# Antibody Fv variants against ATP synthase epsilon chain

The target is the ATP synthase epsilon chain from a Rickettsiales bacterium.

Target sequence: MITEIVSPSKIIFSENIDFIILPGEEGDLGIFDKHTPTITNLRIGLIYIYKDSSLFKLFLISKGVCEITEEKCTILTEEAEDTNDIKIEVMKKLLSENKKNKIVEQKIKALENKYYS

Starting Fv, with heavy (H:) and light (L:) chains each numbered sequentially: VH: DVQLQESGPSLVKPSQTLSLTCSVTGDSISKSVNSWIRKFPGNRLEYMGFVKYDGKIYYNPSLKSRISITRDTSKNQYYLDLNSVTTEDTATYYCANSGGLYWGQGTLVTVSA VL: DIVLTQSPATLSVTPGNSVSLSCRASQSIHMFLHWYQQKSHESPRLLIKYAMAPASGIPSRFSGSGSGTDFTLSINSVETEDFGMYFCQQSFIDSRTFGGGTKLEIK

Predicted starting complex, target first:
Amino acid sequence: MITEIVSPSKIIFSENIDFIILPGEEGDLGIFDKHTPTITNLRIGLIYIYKDSSLFKLFLISKGVCEITEEKCTILTEEAEDTNDIKIEVMKKLLSENKKNKIVEQKIKALENKYYS
Amino acid sequence: DVQLQESGPSLVKPSQTLSLTCSVTGDSISKSVNSWIRKFPGNRLEYMGFVKYDGKIYYNPSLKSRISITRDTSKNQYYLDLNSVTTEDTATYYCANSGGLYWGQGTLVTVSA
Amino acid sequence: DIVLTQSPATLSVTPGNSVSLSCRASQSIHMFLHWYQQKSHESPRLLIKYAMAPASGIPSRFSGSGSGTDFTLSINSVETEDFGMYFCQQSFIDSRTFGGGTKLEIK
């Protein structure tokens, strides 16, 4: 299944992968090949990308939309970051400087609630 | 087309180290998860461990004190060392990759005095 | 460790009939369950990935279903080449495990 993560400025990820878990607004969604075409809304959360039965990439996204076709999954989001590039301590410091920042708080919560491996 | 082949001794004495090599052709081992699995007499399969794309290695906890998995990406090979073997380690040993899509033919290793 | 319990241990079937093989996990593994076939003197063959996704080149008579703790491999209209061992395997945690297997044999 070809999977792309796209922001307004660039393609952040584009690879053929086995399985993906998306942060759907109504709950986590597992997607693999031959899925019925659909469009779904995504919450702030983690995208789990699997290859070879193993976690390959983990992205933190802002809210977005996923368009799923028979052979392609396209994720449209304003921001997507590889969690390997995220320093959670920096984000916690930003939150301590503005405790009302709901977006940063939700991002930290998503990172701390990493569930799948 | 990806091909895997196990090589090493077919007979090992108790207390010695069992050492196996998986030779891979058709793609780079750095692009896949590379695994060792064994099949005991009686058709029981055991996942022994694997090495991920980034070099991280995972071992079956029942083997963790005795097992070592390493790789050499320049030779496109990865390796199994199992220390202090007993007759209970007699099994057919397989290397596999790509989430179990490709397997070697398997090699029977007998542990006997 | 996550224990996978397969049932029945042996399943006898006449070619042309359909069968279902069961795999139960000791805890939820979501969709991280895979099915393998192994015939005598052959290496395992991946049939189904992530509970429901057929591996490349697998005949359409093989299908998988289930999530959480209960999983089923279905074979519609069993063919003579289908006899052999069937194993489930979980990848939810890095300590991967196999089920004990189901032997599919001719009735």

All structures and binding effects described here are computed, and none has been tested experimentally.

## The heavy-chain loops and the light-chain face

The starting design is the first template. One variant has aspartate in place of H:Tyr53 and serine in place of L:Lys49. The tyrosine lies against the target's Lys51 and Phe56 and hydrogen-bonds to the Lys51 backbone, while the framework lysine forms a salt bridge with target Asp18. Computed binding is essentially unchanged, and the template stays. H:Asp53 only grazes Phe56 and L:Ser49 has no lasting contact, suggesting that neither original interaction is essential.

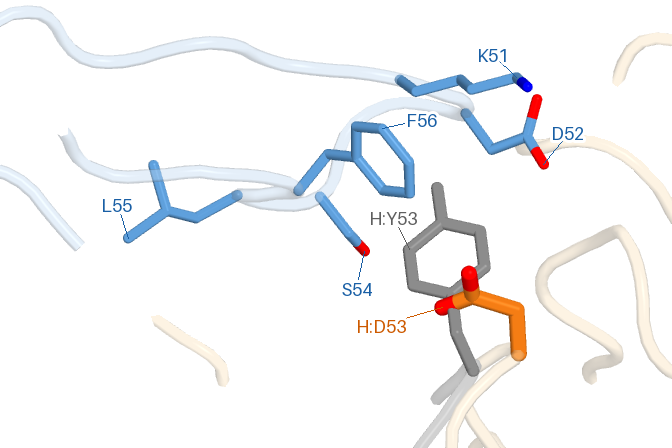
Aspartate in place of H:Tyr53 near target Lys51 and Phe56, with the old side chain gray, the new one orange and target residues blue. Throughout, dashed lines are the polar contacts of just the one model drawn; a bond that most other predictions lack is treated as absent in the text.

Lysine in place of H:Gly99 comes with serine in place of L:Phe92. The glycine sits lightly against target Asp52 and Ser53, and the phenylalanine's backbone hydrogen-bonds to target Ser117. The predicted effect is strongly negative. The Fv cannot be placed reliably on the target, so new contacts are unknown, but a long side chain may not fit where glycine sat.

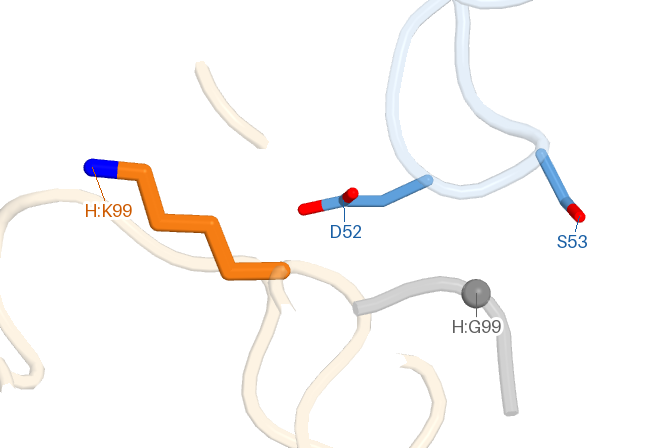
Lysine in place of H:Gly99, overlaid on the template's pose beside target Asp52 and Ser53.

Another variant carries tyrosine in place of L:Phe32 and phenylalanine in place of L:Tyr50. L:Phe32 rests on the target's Phe19, Ile21 and Tyr50, while L:Tyr50 contacts Asp18 and Phe19 and hydrogen-bonds to the Ser53 backbone. The pair is predicted to impair binding severely, leaving the binding mode uncertain. Adding a hydroxyl to a hydrophobic patch could be costly, as could removing one that may supply a hydrogen bond.

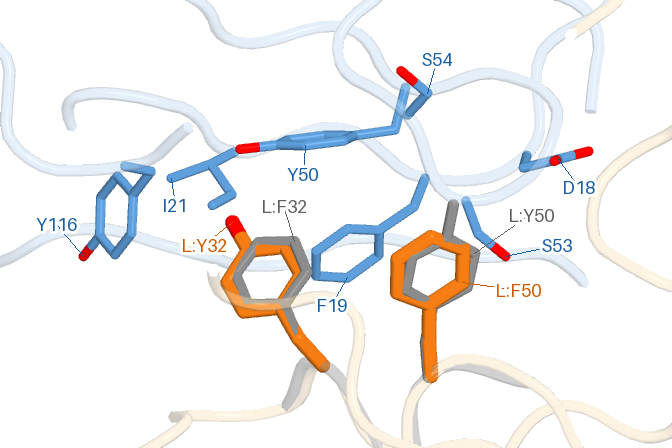
Phenylalanine in place of L:Tyr50 and tyrosine in place of L:Phe32, overlaid on the template's pose near target Asp18, Phe19, Ile21 and Tyr50.

Aspartate in place of H:Ser98 is paired with proline in place of L:Ser91. Both serines make only faint contact, the first with target Asp52 and the second with Ser53 and Ser117. Computed binding goes down sharply, and no dependable complex emerges. The new carboxylate may repel Asp52, and proline may distort CDR-L3.

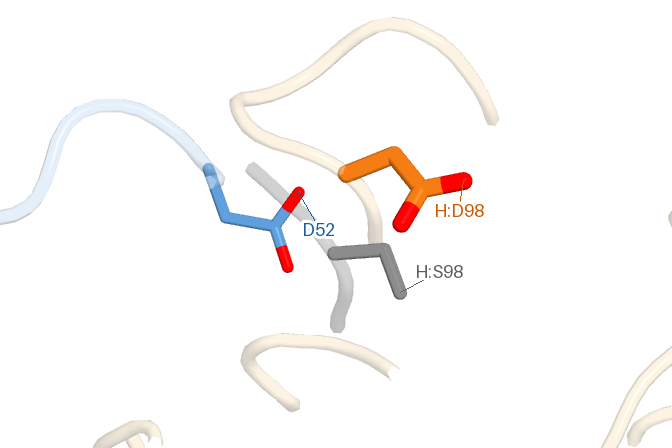
Aspartate in place of H:Ser98 beside target Asp52.

In CDR-L2, asparagine in place of L:Tyr50 accompanies isoleucine in place of L:Ala53. The tyrosine spans target Asp18, Phe19 and Ser53, and the alanine touches target Phe32. This combination is computed to be highly unfavorable, with no trustworthy placement of the Fv. Asparagine probably cannot cover the ring's surface, and branched isoleucine may crowd Phe32.

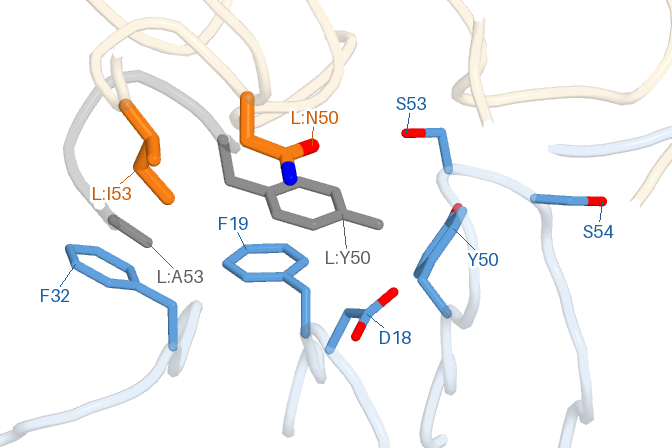
Asparagine in place of L:Tyr50 and isoleucine in place of L:Ala53, with target Asp18, Phe19, Phe32 and Ser53.

## CDR-H2 and the other loops around the site

Tryptophan in place of H:Tyr53, which contacts target Lys51 and Phe56, is combined with lysine in place of H:Gly99, at the edge of Asp52 and Ser53. Computed binding falls steeply. Tryptophan reaches Lys51, Ser54, Leu55 and Phe56, and the lysine lies against Asp52 without a salt bridge. These broader contacts do not explain the loss, although both variants containing H:Lys99 fare badly.

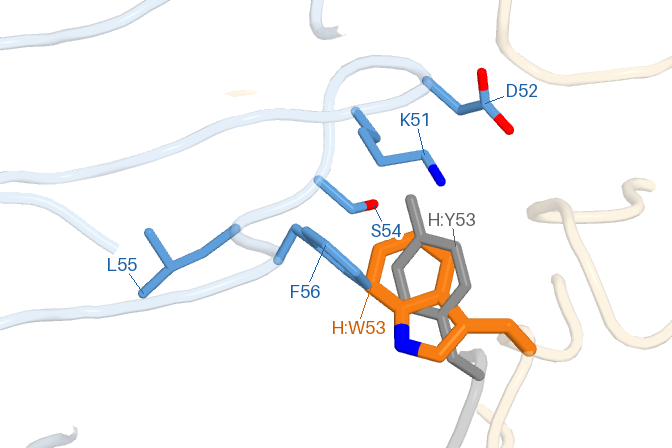
Tryptophan in place of H:Tyr53, with target Lys51, Ser54, Leu55 and Phe56.

Threonine in place of H:Tyr53, the ring beside target Lys51 and Phe56, is tested with tyrosine in place of L:His30. The histidine touches target Tyr115 and Tyr116 and hydrogen-bonds to Tyr115. The predicted effect is negative. Threonine only brushes Phe56, and L:Tyr30 keeps Tyr116 alone. Since the earlier variant tolerates a short residue at H:53, the bulkier L:Tyr30 is the likelier cause.

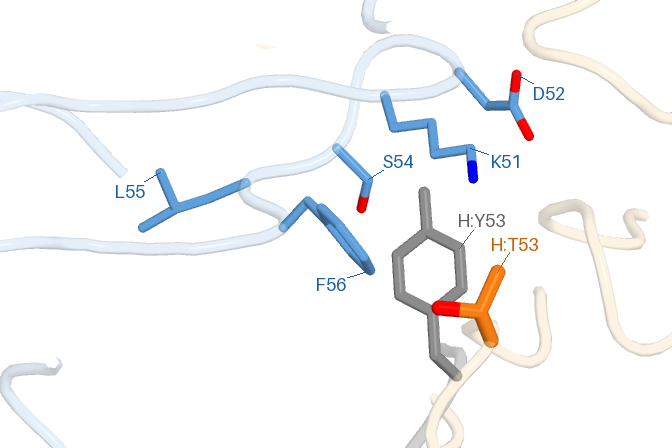
Threonine in place of H:Tyr53 near target Lys51 and Phe56.

Tyrosine in place of L:Phe32 returns, now with lysine in place of L:Met52. The original residues make nonpolar contacts, the phenylalanine with target Phe19, Ile21 and Tyr50 and the methionine with target Phe32. The edits are predicted to impair binding greatly, and the complex is poorly defined. Both bring polar groups to hydrophobic surfaces, and the repeated result casts suspicion on L:Tyr32.

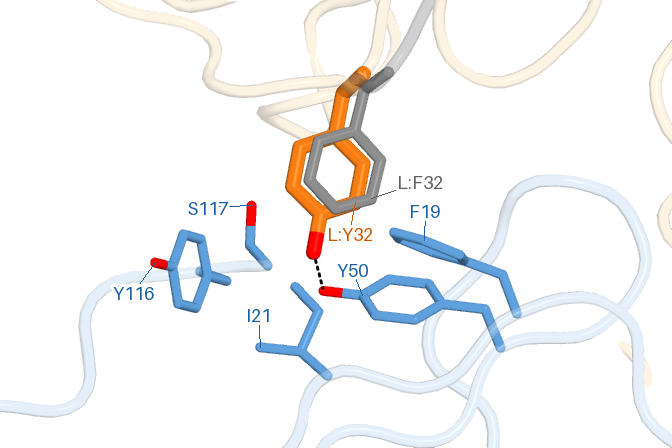
Tyrosine in place of L:Phe32, with target Phe19, Ile21 and Tyr50.

A heavy-chain variant has arginine in place of H:Tyr53, which leans on target Lys51 and Phe56, and aspartate in place of H:Ser98, which skims Asp52. It is computed to be very unfavorable, and its position on the target is unresolved. Each edit puts a charge near a like charge, so repulsion is plausible at either site.

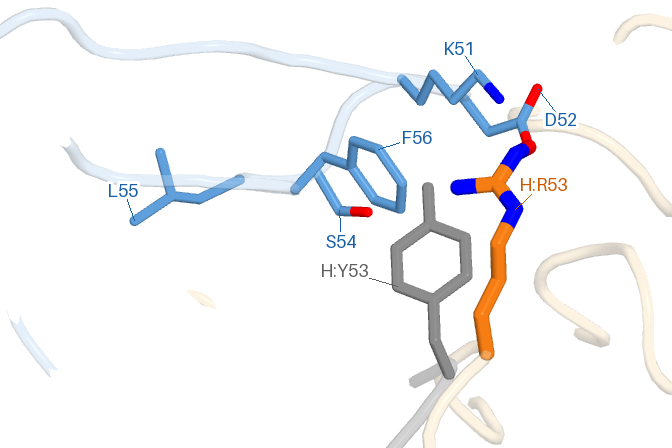
Arginine in place of H:Tyr53 near target Lys51 and Phe56.

The same positions next receive phenylalanine in place of H:Tyr53 and glycine in place of H:Ser98. The tyrosine contributes the hydrogen bond to the target's Lys51 backbone, and the serine only slight contact with Asp52. Computed binding goes up, and this variant becomes the template. H:Phe53 gives up the hydrogen bond but lies against Lys51, Asp52, Ser54 and Phe56, while H:Gly98 still just reaches Asp52. The ring may settle more closely, or glycine may relax CDR-H3; their contributions cannot be separated.

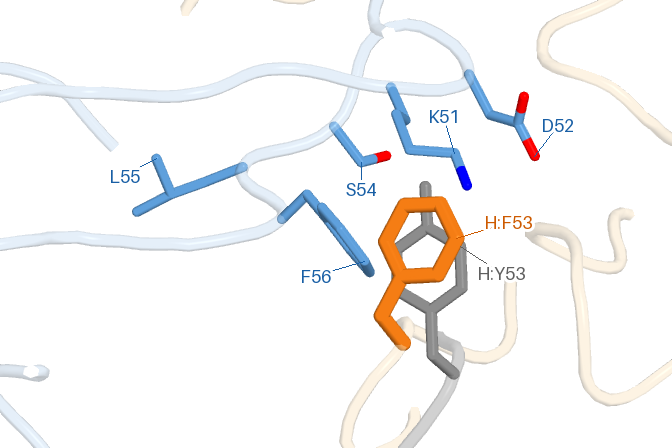
Phenylalanine in place of H:Tyr53, with target Lys51, Asp52, Ser54 and Phe56.

## CDR-L3 and the target's C-terminal loop

Asparagine in place of L:Ile93 is joined by asparagine in place of L:Asp94. The isoleucine hardly reaches target Ser117, and the aspartate has no persistent contact. The pair is predicted to improve binding, and both edits enter the template. L:Asn93 contacts Tyr116 and Ser117 and hydrogen-bonds to the serine's backbone and side chain, L:Asn94 grazes Ser117, and L:Phe92 gains contact with Tyr116. An amide probably suits this polar chain end better than isoleucine does, and removing a nearby negative charge may help. The gain comes despite losing the L:Lys49 salt bridge and the contact between H:Phe53 and Ser54.

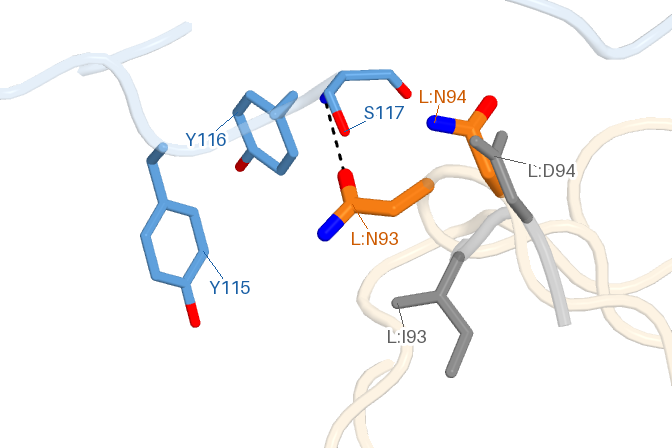
Asparagines in place of L:Ile93 and L:Asp94 beside target Tyr115, Tyr116 and Ser117.

Arginine in place of L:Tyr50 is tried with isoleucine in place of L:Phe92. The tyrosine engages target Asp18, Phe19 and the Ser53 backbone, and the phenylalanine now rests on Tyr115 and Tyr116. The predicted effect is large and negative. Arginine retains only Phe19, forming no salt bridge with Asp18, and isoleucine merely skims Tyr116 and Ser117. L:His30 also loses its hydrogen bond to Tyr115, and L:Asn93 its close fit against Ser117. Both rings seem to provide surfaces that these replacements cannot match.

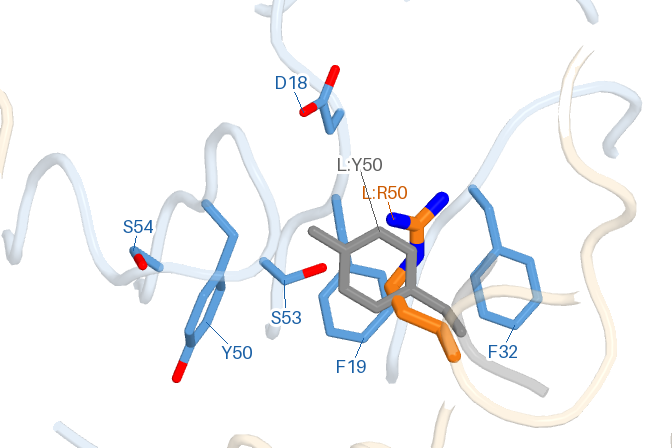
Arginine in place of L:Tyr50, with target Asp18, Phe19 and Ser53.

Tyrosine in place of H:Phe53 restores the starting residue, alongside leucine in place of L:Phe92. The heavy-chain ring touches target Lys51, Asp52 and Phe56, and the light-chain ring Tyr115 and Tyr116. Computed binding goes down. H:Tyr53 keeps Lys51 and Phe56 and hydrogen-bonds to the Ser54 backbone, but L:Leu92 holds no stable contact, and the bond from L:His30 to Tyr115 disappears. Hydrophobicity alone appears insufficient at L:92, though the reversion may share the cost.

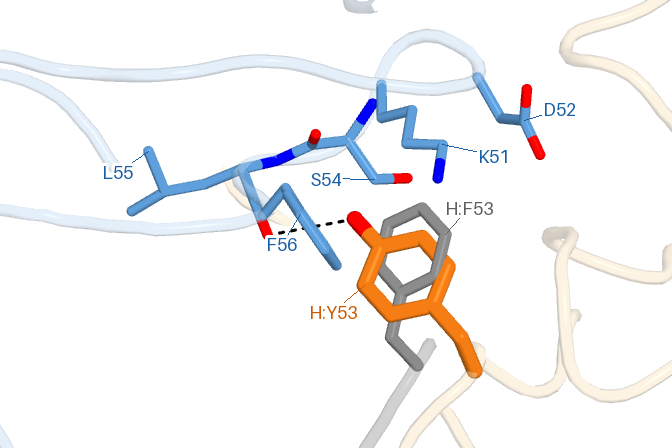
Tyrosine in place of H:Phe53, with target Lys51, Asp52, Ser54 and Phe56.

## The light chain around target Tyr50 and Ser53

In CDR-L1, glycine in place of L:His30 is coupled with leucine in place of L:Phe32. The histidine hydrogen-bonds to target Tyr115 and touches it and Tyr116, while the phenylalanine contacts Phe19, Tyr50 and Tyr116. The pair is computed to be favorable and is carried into the template. Glycine only brushes Tyr116, and leucine keeps Tyr50 and Tyr116. Elsewhere, the backbones of L:Ser28 and H:Gly99 gain hydrogen bonds to Tyr115 and Ser53, respectively, and L:His34 meets Ser53, although L:Arg96 loses its bond to the Ser53 backbone. The smaller side chains may let the partners seat more closely.

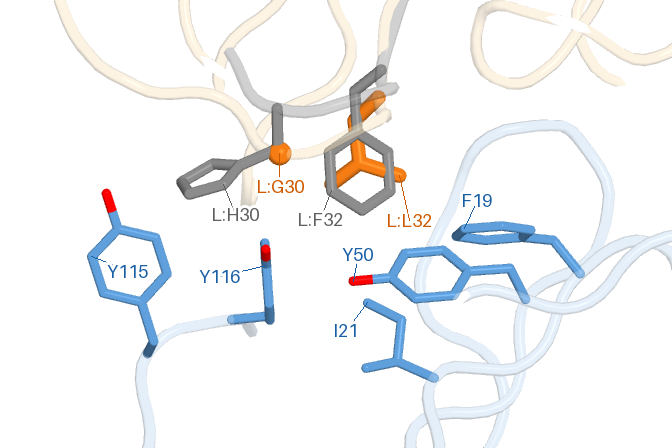
Leucine in place of L:Phe32 and glycine in place of L:His30, with target Phe19, Tyr50, Tyr115 and Tyr116.

Serine in place of L:Gly30 and glutamate in place of L:Leu32 alter the residues that graze target Tyr116 and lie against Tyr50 and Tyr116, respectively. They are predicted to impair binding markedly. Serine lightly touches Ile21 and Tyr115, glutamate hydrogen-bonds to Tyr50 and Tyr116, and L:Arg96 regains its Ser53 bond. However, L:Ser28 loses its bond to Tyr115, and L:Asn93 its close contact and backbone bond with Ser117. The new hydrogen bonds probably cannot repay the burial of a charge among aromatic rings.

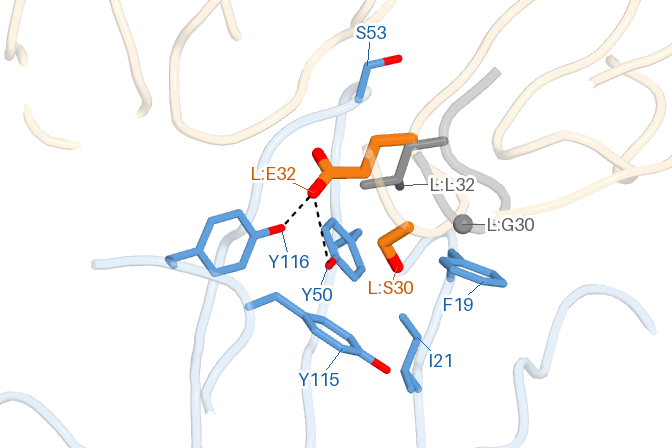
Glutamate in place of L:Leu32 and serine in place of L:Gly30, with target Ile21, Tyr50, Tyr115 and Tyr116.

Aspartate in place of L:Ser91 is combined with phenylalanine in place of L:Asn93. The serine now sits against target Ser53 and hydrogen-bonds to its backbone, while the asparagine contacts Tyr116 and bonds to the Ser117 backbone. Computed binding drops substantially, so the template stands. Aspartate still touches Ser53 and phenylalanine meets Tyr115 and Tyr116, but neither keeps its predecessor's hydrogen bond. L:Ser28 loses its bond to Tyr115, L:Tyr50 loses close contact with Ser53, and L:Arg96 trades a bond to Ser54 for one to the Ser53 backbone. Aromatic contact seems a poor substitute for this polar network.

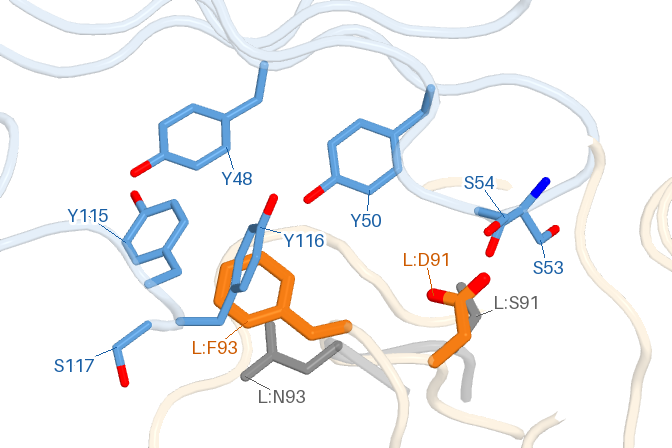
Phenylalanine in place of L:Asn93 and aspartate in place of L:Ser91, with target Ser53, Ser54, Tyr115, Tyr116 and Ser117.

## The complete interface

The best design carries H:Phe53, H:Gly98, L:Gly30, L:Leu32, L:Asn93 and L:Asn94. Its interface is modeled with confidence, and its predicted binding is far better than that of the starting Fv.

Best design: VH: DVQLQESGPSLVKPSQTLSLTCSVTGDSISKSVNSWIRKFPGNRLEYMGFVKFDGKIYYNPSLKSRISITRDTSKNQYYLDLNSVTTEDTATYYCANGGGLYWGQGTLVTVSA VL: DIVLTQSPATLSVTPGNSVSLSCRASQSIGMLLHWYQQKSHESPRLLIKYAMAPASGIPSRFSGSGSGTDFTLSINSVETEDFGMYFCQQSFNNSRTFGGGTKLEIK

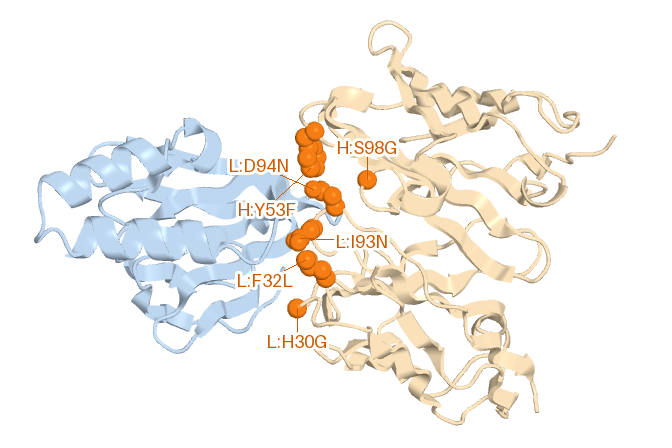
The whole complex, with the target pale blue, the binder pale orange and side chains that differ from the start as orange spheres.

Because the edits come in pairs, preferences at single positions are inferences. At the target's Asp52–Ser54 stretch, the predictions favor small residues and hydrogen bonds: glycines at H:98 and H:99, serine at L:91, the backbone of H:Val33 and the side chain of L:Arg96. Phenylalanine at H:53 suits the adjoining Lys51 and Phe56, though this position appears more permissive.

On the target's hydrophobic face, the predictions favor tyrosine at L:50, bridging Asp18, Phe19, Tyr50 and Ser53, and a compact nonpolar leucine at L:32. L:Met31 covers target Phe19, and L:Met52 and L:Ala53 cover target Phe32. The Tyr115–Ser117 end is best matched by an aromatic ring at L:92, a hydrogen-bonding amide at L:93 and glycine at L:30, while the L:Lys49 salt bridge appears dispensable.

The changes to avoid, as predicted, are charged residues at H:98, H:99 or L:91, proline at L:91, polar groups at L:32, and replacement of L:Tyr50 or L:Phe92.